The target was 4a-hydroxytetrahydrobiopterin dehydratase from Betaproteobacteria, with this sequence: MNKELMNKIKSDLNEWMIHNELLVKEFVFSTFQDAINFVNAVAKIADEADHHPDIFISYNKVKISLITHDLGEISEKDYSLAKEIESLEV

Its binding site was an acidic patch formed mostly by loops. The starting binder was an antibody Fv: VH: QVQLVESGPGRVKPSQTLSLTCTVSGDSISNSEYAWNWIRQPAGKELEWIGRITSSENTKYNPSLKSRVTISVDRSKNEFSLTLNSVTAADTAVYFCGRFGADGKDDYWGQGTLVTVSS VL: AIQMTQSPSTLSASVGDRVTITCRASQDVRRELAWYQQKPGKAPKLLIYDASKLASGVPTRFSGSGSGTEFTLTISSLQPDDFASYYCQQRYELITFGRGTKVEIK

Predicted starting complex, target first:
């Protein structure tokens, strides 16, 4: 991942982590249904972007993990999708 | 028009180092949409991926070759290179360089260059 | 590492035949699967990417399907230009090729 993209992530996605070459954030909700509604909203924008995160759901917690597999690293596609996820009304 | 051209010696002695360079034209080695790959194919055998490097100089290698392989870039020459240490006859193959895209399309391959490992 | 099992290794067919080649991944690779055509002495040529998307300039008689661990390449009506070797390739975790399928004239 280049310095420009790293700086954008640190600036715009400061609650996300870079761990093992993944762009990761855990979202926590008041209820299980709120978590599921969020996952459905993420799925819609992922399909529209033709770029899909790994999504792990544990009751009221949702962990989103992003990488571009064809490159084996975080790319602009991951950054853009993470920004869209942050823009979701939850 | 994107073109990739492999260059280097056609023959390397056993136990020595194989060094190849891929010269890229029609695109920049710094293009973050692509990964820059080395692949080989022994005569009459399967394609074997060697490794790749991205514009951020992130490298990934085939685990079976990882201890002997280095891939690097030279941005000033718009080239990327393969170094394979301690070669044996089993390393005789046609070597290809390749540009593979982040979205999986528009792959480009060089013509390939034969490297023979012999005394 | 992800192993790709490709079958058959050799296939004899006639012009006009429908040809199907299969590829199985040892673990889930999503849709990160490509198909290549290779003729002797040439570099491989991309036919299909993302399991089912046709690469630019590739005839529509080529199609791909599958996801996860099971994938197929189909040639709907074999042409003389299609006698070649075919390889699947996964890009989900590192890169692994299948061993190839040689399509020969019957």
């Amino acid at each position: 991942m280049n310095k420009e993209l790293m700086n954008k992530i640190k600036s715009d996605l400061n609650e996300w982590m870079i761990h093992n070459e993944l762009l990761v954030k855990e979202f926590v909700f008041s209820t299980f249904q709120d978590a599921i509604n969020f996952v459905n909203a993420v799925a819609k924008i992922a399909d529209e972007a033709d770029h899909h995160p790994d999504i792990f759901i544990s009751y009221n917690k949702v962990k989103i993990s992003l990488i571009t597999h064809d490159l084996g690293e975080i790319s602009e596609k991951d950054y853009s999708l993470a920004k869209e996820i942050e823009s979701l009304e939850v | 028009q994107v073109q990739l051209v492999e260059s280097g010696p056609g023959r390397v002695k056993p136990s020595q180092t194989l060094s190849l360079t891929c010269t890229v034209s029609g695109d920049s080695i710094s293009n973050s949409e692509y990964a820059w790959n080395w692949i080989r194919q022994p005569a009459g055998k399967e394609l074997e991926w060697i490794g790749r490097i991205t514009s951020s100089e992130n490298t990934k290698y085939n685990p079976s070759l990882k201890s002997r392989v280095t891939i690097s870039v030279d941005r000033s020459k718009n080239e990327f290179s393969l170094t394979l240490n301690s070669v044996t006859a089993a390393d005789t193959a046609v070597y290809f360089c390749g540009r593979f895209g982040a979205d999986g399309k528009d792959d480009y391959w060089g013509q390939g260059t034969l490297v023979t490992v012999s005394s | 590492a992800i192993q790709m099992t490709q079958s058959p290794s050799t296939l004899s067919a006639s012009v006009g035949d429908r040809v199907t080649i299969t590829c199985r991944a040892s673990q889930d690779v999503r849709r990160e699967l490509a198909w290549y055509q290779q003729k002797p002495g040439k570099a491989p040529k991309l036919l299909i990417y993302d399991a089912s998307k046709l690469a630019s300039g590739v005839p529509t008689r080529f199609s791909g399907s599958g996801s996860g661990t099971e994938f197929t390449l189909t040639i709907s009506s074999l042409q003389p230009d299609d006698f070649a070797s075919y390889y699947c390739q996964q890009r989900y975790e590192l890169i692994t090729f299948g061993r190839g399928t040689k399509v020969e004239i019957k």

Antibody residues carry the prefix H: (heavy) or L: (light) and are numbered sequentially along each chain, while target residues have no prefix. All structures and effects on binding were computational predictions, and none was measured experimentally.

In the starting model, the heavy chain addressed L71 and E73. H:A102 packed against L71, H:R52 hydrogen-bonded to its backbone, and H:T54, H:S56 and H:N58 hydrogen-bonded to E73. The light chain met H69 through L:E32 and L:Y92. Salt bridges joined H:K60 to E21, L:R30 to D54 and L:K53 to the target's D50, while the acidic L:E32 and L:D50 lay near the like charge of D70.

The first variant carried L:R91H in CDR-L3 and was strongly disfavored by the calculation. The arginine had only grazed H69 and D70, yet with histidine the antibody could not be placed reliably on the target. A long, positive side chain near D70 may have mattered more than its sparse contacts suggested. The starting design remained the current lead.

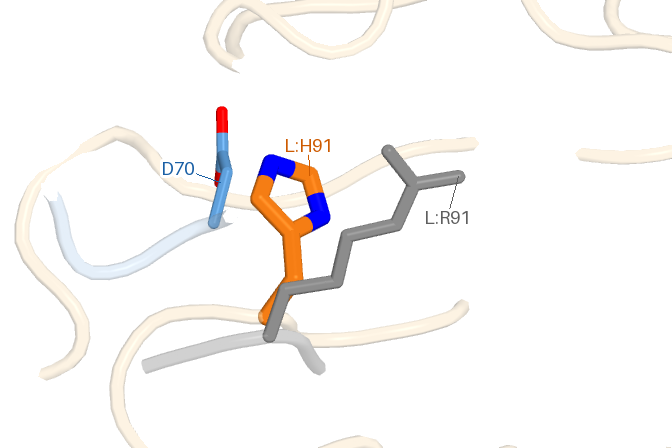
L:R91H is shown beside D70, with the old side chain in gray, the new one in orange and the target in blue. Dashes in these pictures mark polar contacts in a single prediction; some don't hold up in repeat predictions, and the text doesn't count them.

H:G101T and H:A102L were introduced together in CDR-H3, and predicted affinity fell sharply. The glycine had brushed D70 and the alanine had rested against L71, but the variant had no dependable binding pose. Two larger side chains may have crowded the loop, although their separate effects were unresolved.

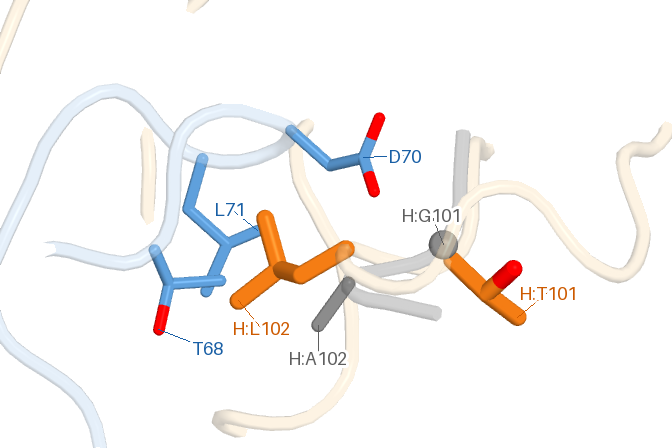
H:G101T and H:A102L are overlaid on the earlier pose, with T68, D70 and L71.

The single mutation H:G101A underperformed in silico. Alanine touched D70 as lightly as glycine had. Elsewhere, the H:G104 backbone gained a hydrogen bond to D70, and L:D50 no longer sat close to that acid. These seemingly helpful changes did not explain the result, which may instead have reflected a need for glycine's backbone freedom.

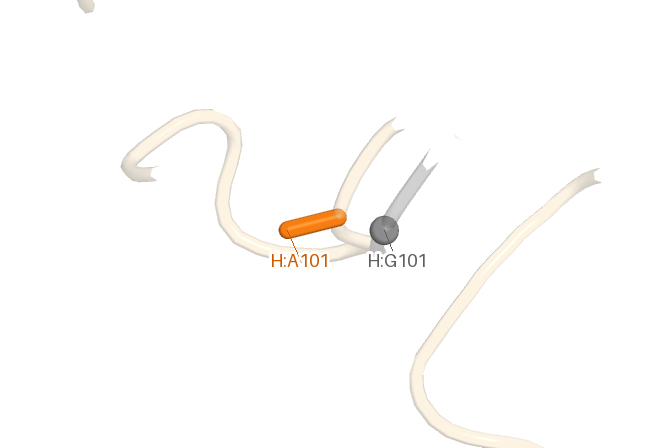
H:G101A is shown with no target residue close enough to draw.

With H:N58S in CDR-H2, predicted affinity stayed about the same. The shorter serine lost asparagine's hydrogen bond and scarcely reached E73. That bond appeared dispensable, perhaps because H:T54 and H:S56 also served this carboxylate. The mutation was not kept.

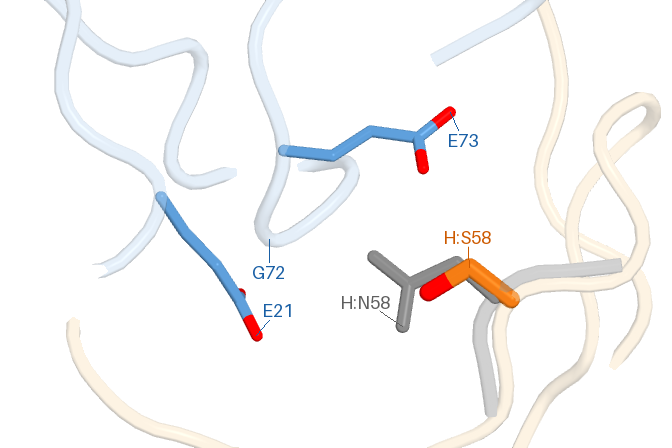
H:N58S is shown with E21, G72 and E73.

In the same loop, H:S56H decreased predicted affinity. Serine had nestled against M1 while hydrogen-bonding to its backbone and to E73, whereas histidine left the pose uncertain. A small hydroxyl can donate and accept hydrogen bonds in a tight space, where a ring probably fitted poorly.

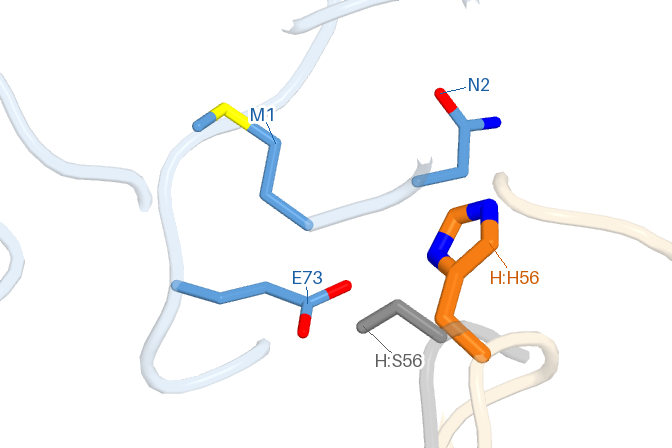
H:S56H is shown with M1, N2 and E73.

L:R91L underperformed the current lead by a wide margin in silico. Arginine's light contact with H69 and D70 gave way to a complex that could not be modeled with confidence. Leucine, like histidine, lacks arginine's reach and dependable positive charge, which suggested a shared cause.

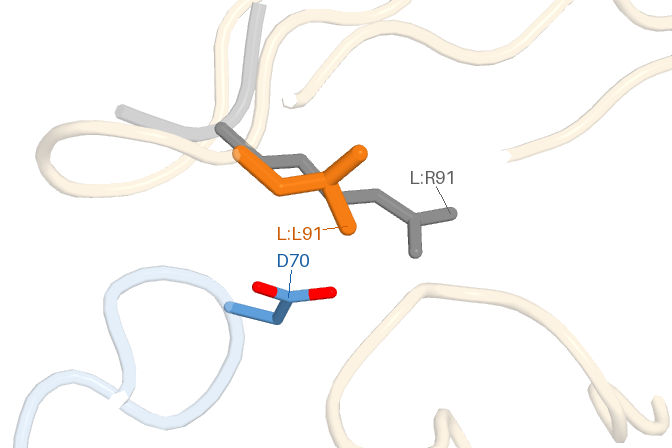
L:R91L is shown beside D70.

The pairing of H:R52Q with L:R91H was disfavored by the calculation. It replaced both the arginine bonded to the L71 backbone and the one near D70, and no trustworthy pose emerged. Since L:R91H had been damaging alone, this variant said little about H:R52 itself.

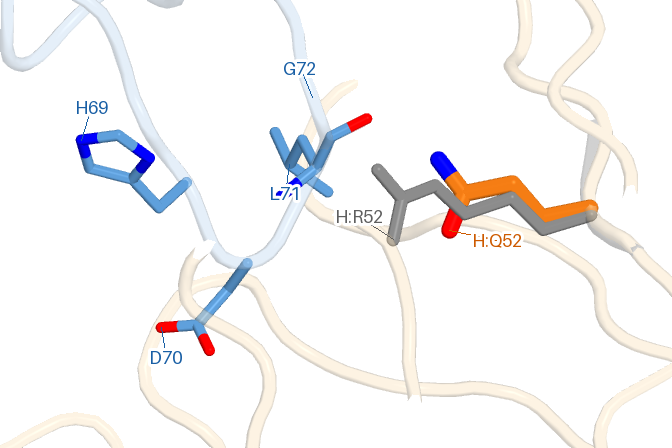
H:R52Q is overlaid on the earlier pose, with H69, D70, L71 and G72.

H:Y34V in CDR-H1 performed on a par with the current lead in silico. Both tyrosine and valine merely skimmed L71, so the aromatic ring seemed to add little. The starting design was retained.

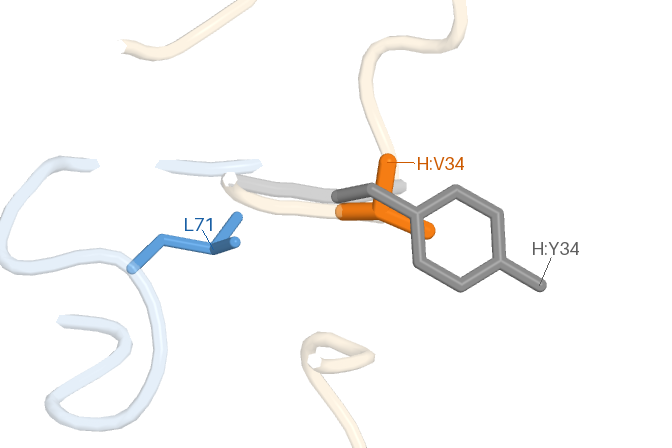
H:Y34V is shown beside L71.

When L:E32Y in CDR-L1 was combined with L:L94G in CDR-L3, predicted affinity increased. The glutamate had packed against H69 while holding a negative charge near D70, and the neutral tyrosine lay against both. Neither leucine nor glycine at L:94 made a lasting target contact, and the H:K60 salt bridge to E21 was lost. Relief of charge repulsion was a plausible source of the gain, though neither mutation was tried alone. Both were carried forward in the current lead.

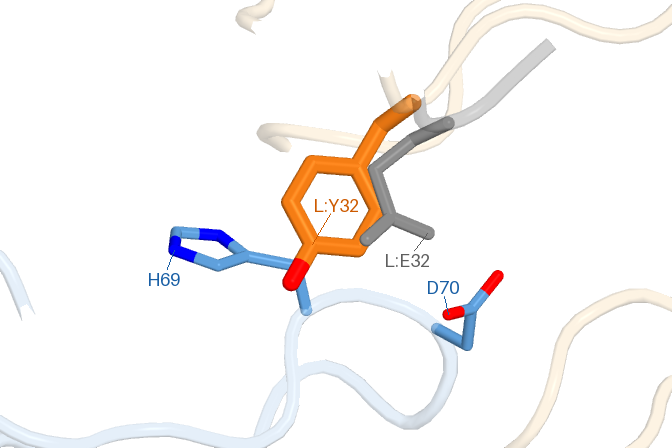
L:E32Y is shown with H69 and D70.

H:S32K in CDR-H1 was neither favored nor disfavored by the calculation. Serine had lightly touched L71, and the longer lysine also reached N2 and E4, but only marginally. The added positive charge formed no salt bridge, and the mutation was dropped.

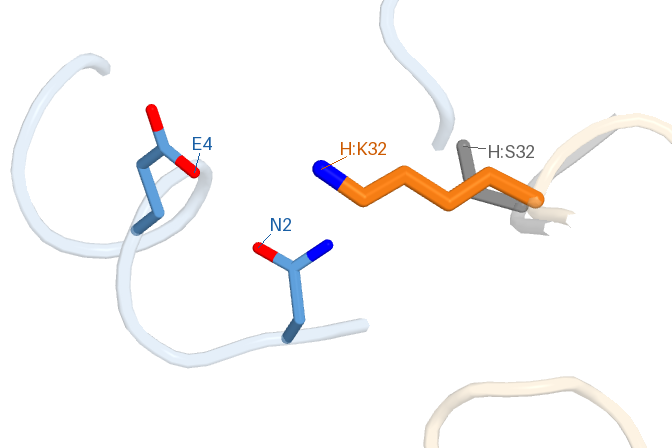
H:S32K is shown with N2 and E4.

H:G101F lowered predicted affinity. Despite its large ring, phenylalanine made only the same glancing contact with D70 as glycine. It probably restricted the loop without gaining any packing in return.

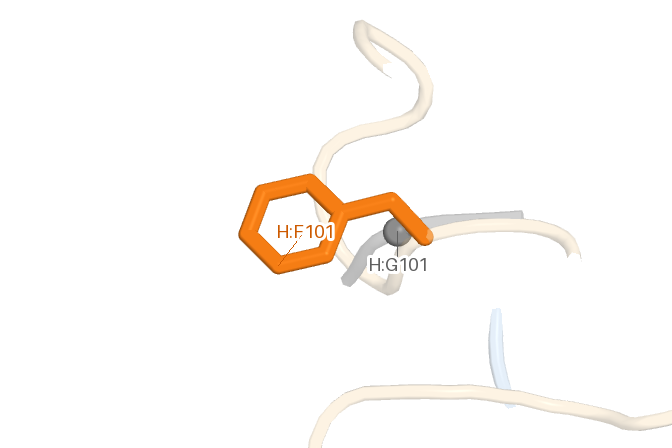
H:G101F is shown with no target residue near enough to include.

At the same position, H:G101I was disfavored by the calculation. Contact with D70 remained faint, and a salt bridge that L:R91 made to D70 in the current lead disappeared. Small, aromatic and branched replacements had now all fallen short, consistent with a loop shape that depended on glycine.

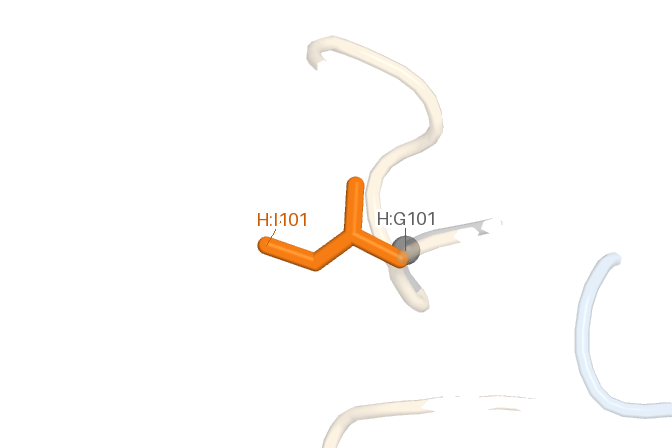
H:G101I is shown with no target residue within drawing range.

L:Y32N left predicted affinity essentially unchanged. It traded tyrosine's packing against H69 and D70 for a hydrogen bond to D70. That two such different neutral residues served equally well suggested that avoiding a negative charge mattered more than having a ring. The current lead kept its tyrosine.

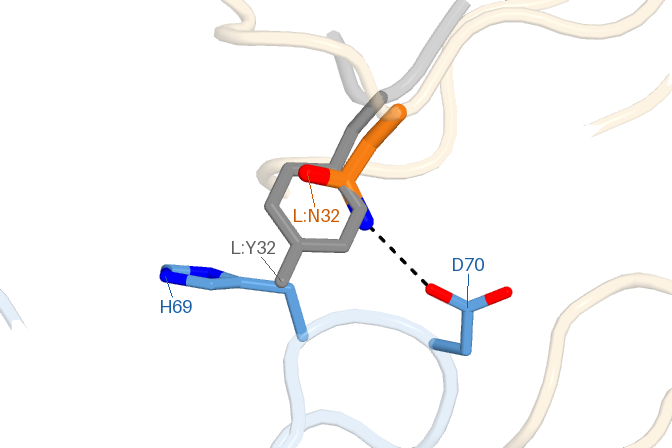
L:Y32N is shown with H69 and D70.

H:F100I in CDR-H3 outperformed the current lead in silico and was carried forward. Phenylalanine had just reached L71, while isoleucine lightly touched both D70 and L71. So small a change in contacts hardly explained the gain, although the more compact side chain may have let the loop settle better.

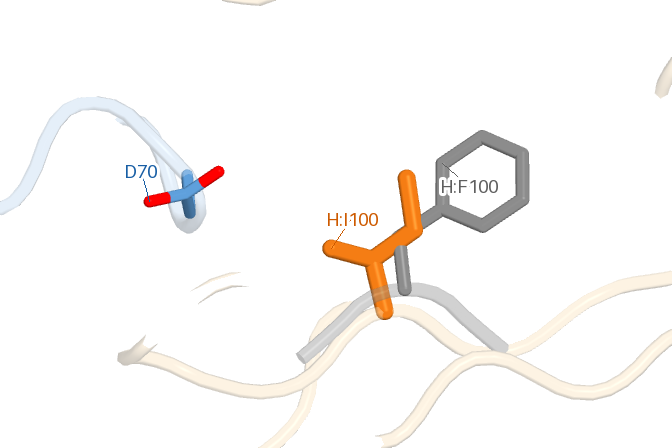
H:F100I is shown beside D70.

Further along CDR-H3, H:K105E was favored by the calculation and joined the current lead. Neither lysine nor glutamate contacted the target consistently, so the effect was probably indirect. H:E33 gained packing against S75 and E76 and a hydrogen bond to the E76 backbone. Meanwhile, L:R30 lost a hydrogen bond to the backbone of the target's H52, and L:Y32 lost its packing against D70. The charge reversal may have shifted how the antibody sat, in favor of CDR-H1.

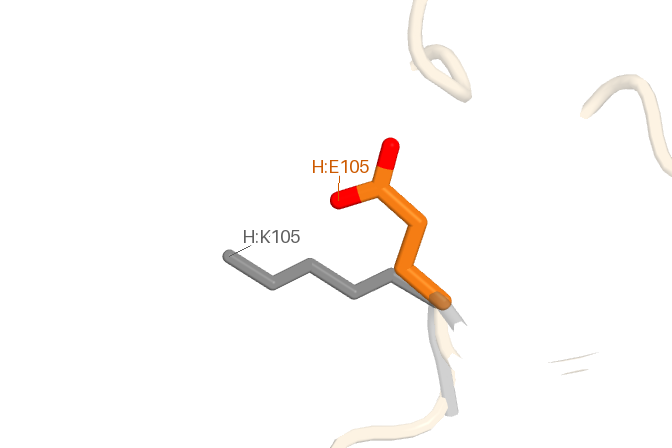
H:K105E is shown with no target residue close enough to appear.

H:G104Y caused a large drop in predicted affinity and was discarded. Glycine had brushed D70, whereas tyrosine found no stable partner on the target, and the contacts of H:E33 with S75 and E76 vanished. The bulky residue probably reshaped CDR-H3 and disturbed the neighboring loop.

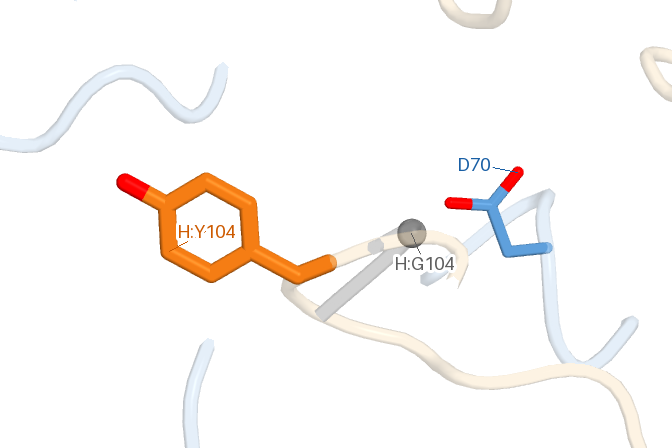
H:G104Y is shown beside D70.

The best design overall combined L:E32Y, L:L94G, H:F100I and H:K105E. It far outperformed the starting antibody in silico, and its interface was modeled with confidence. Its sequence was: VH: QVQLVESGPGRVKPSQTLSLTCTVSGDSISNSEYAWNWIRQPAGKELEWIGRITSSENTKYNPSLKSRVTISVDRSKNEFSLTLNSVTAADTAVYFCGRIGADGEDDYWGQGTLVTVSS VL: AIQMTQSPSTLSASVGDRVTITCRASQDVRRYLAWYQQKPGKAPKLLIYDASKLASGVPTRFSGSGSGTEFTLTISSLQPDDFASYYCQQRYEGITFGRGTKVEIK

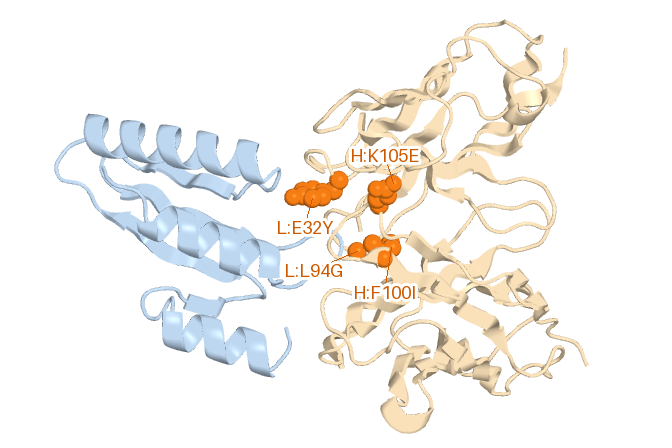
The whole final complex is shown with the target in pale blue, the binder in pale orange and the mutated side chains as orange spheres.

The predictions favored a binder that gripped the target loop from H69 to E73 and met the surrounding acids with positive charge. In the final model, L:R91 formed a salt bridge with D70, L:R30 with D54, and both L:R31 and L:K53 with the target's D50. L:Y32 and L:Y92 lay against H69, although neutral asparagine also served at L:32. Compact hydrophobic residues covered the center, with H:I100 against D70 and both H:A35 and H:A102 against L71, whose backbone was bonded by H:R52. The small hydroxyl side chains of H:T54 and H:S56 suited E73. At the edges, H:S56 met M1, H:S32 bonded to N2, H:E33 engaged S75 and E76, and the H:A102 backbone bonded to K77.

The calculations argued against replacing L:R91, placing a ring at H:S56, or adding side chains at H:G101 or H:G104, and probably against an acid at L:32. They tolerated the changes tried at H:S32, H:Y34 and H:N58, and preferred glutamate to lysine at H:105, outside the direct interface. Above all, they favored keeping the CDR-H3 glycines and the arginine facing D70, residues that had hardly touched the target in the starting model.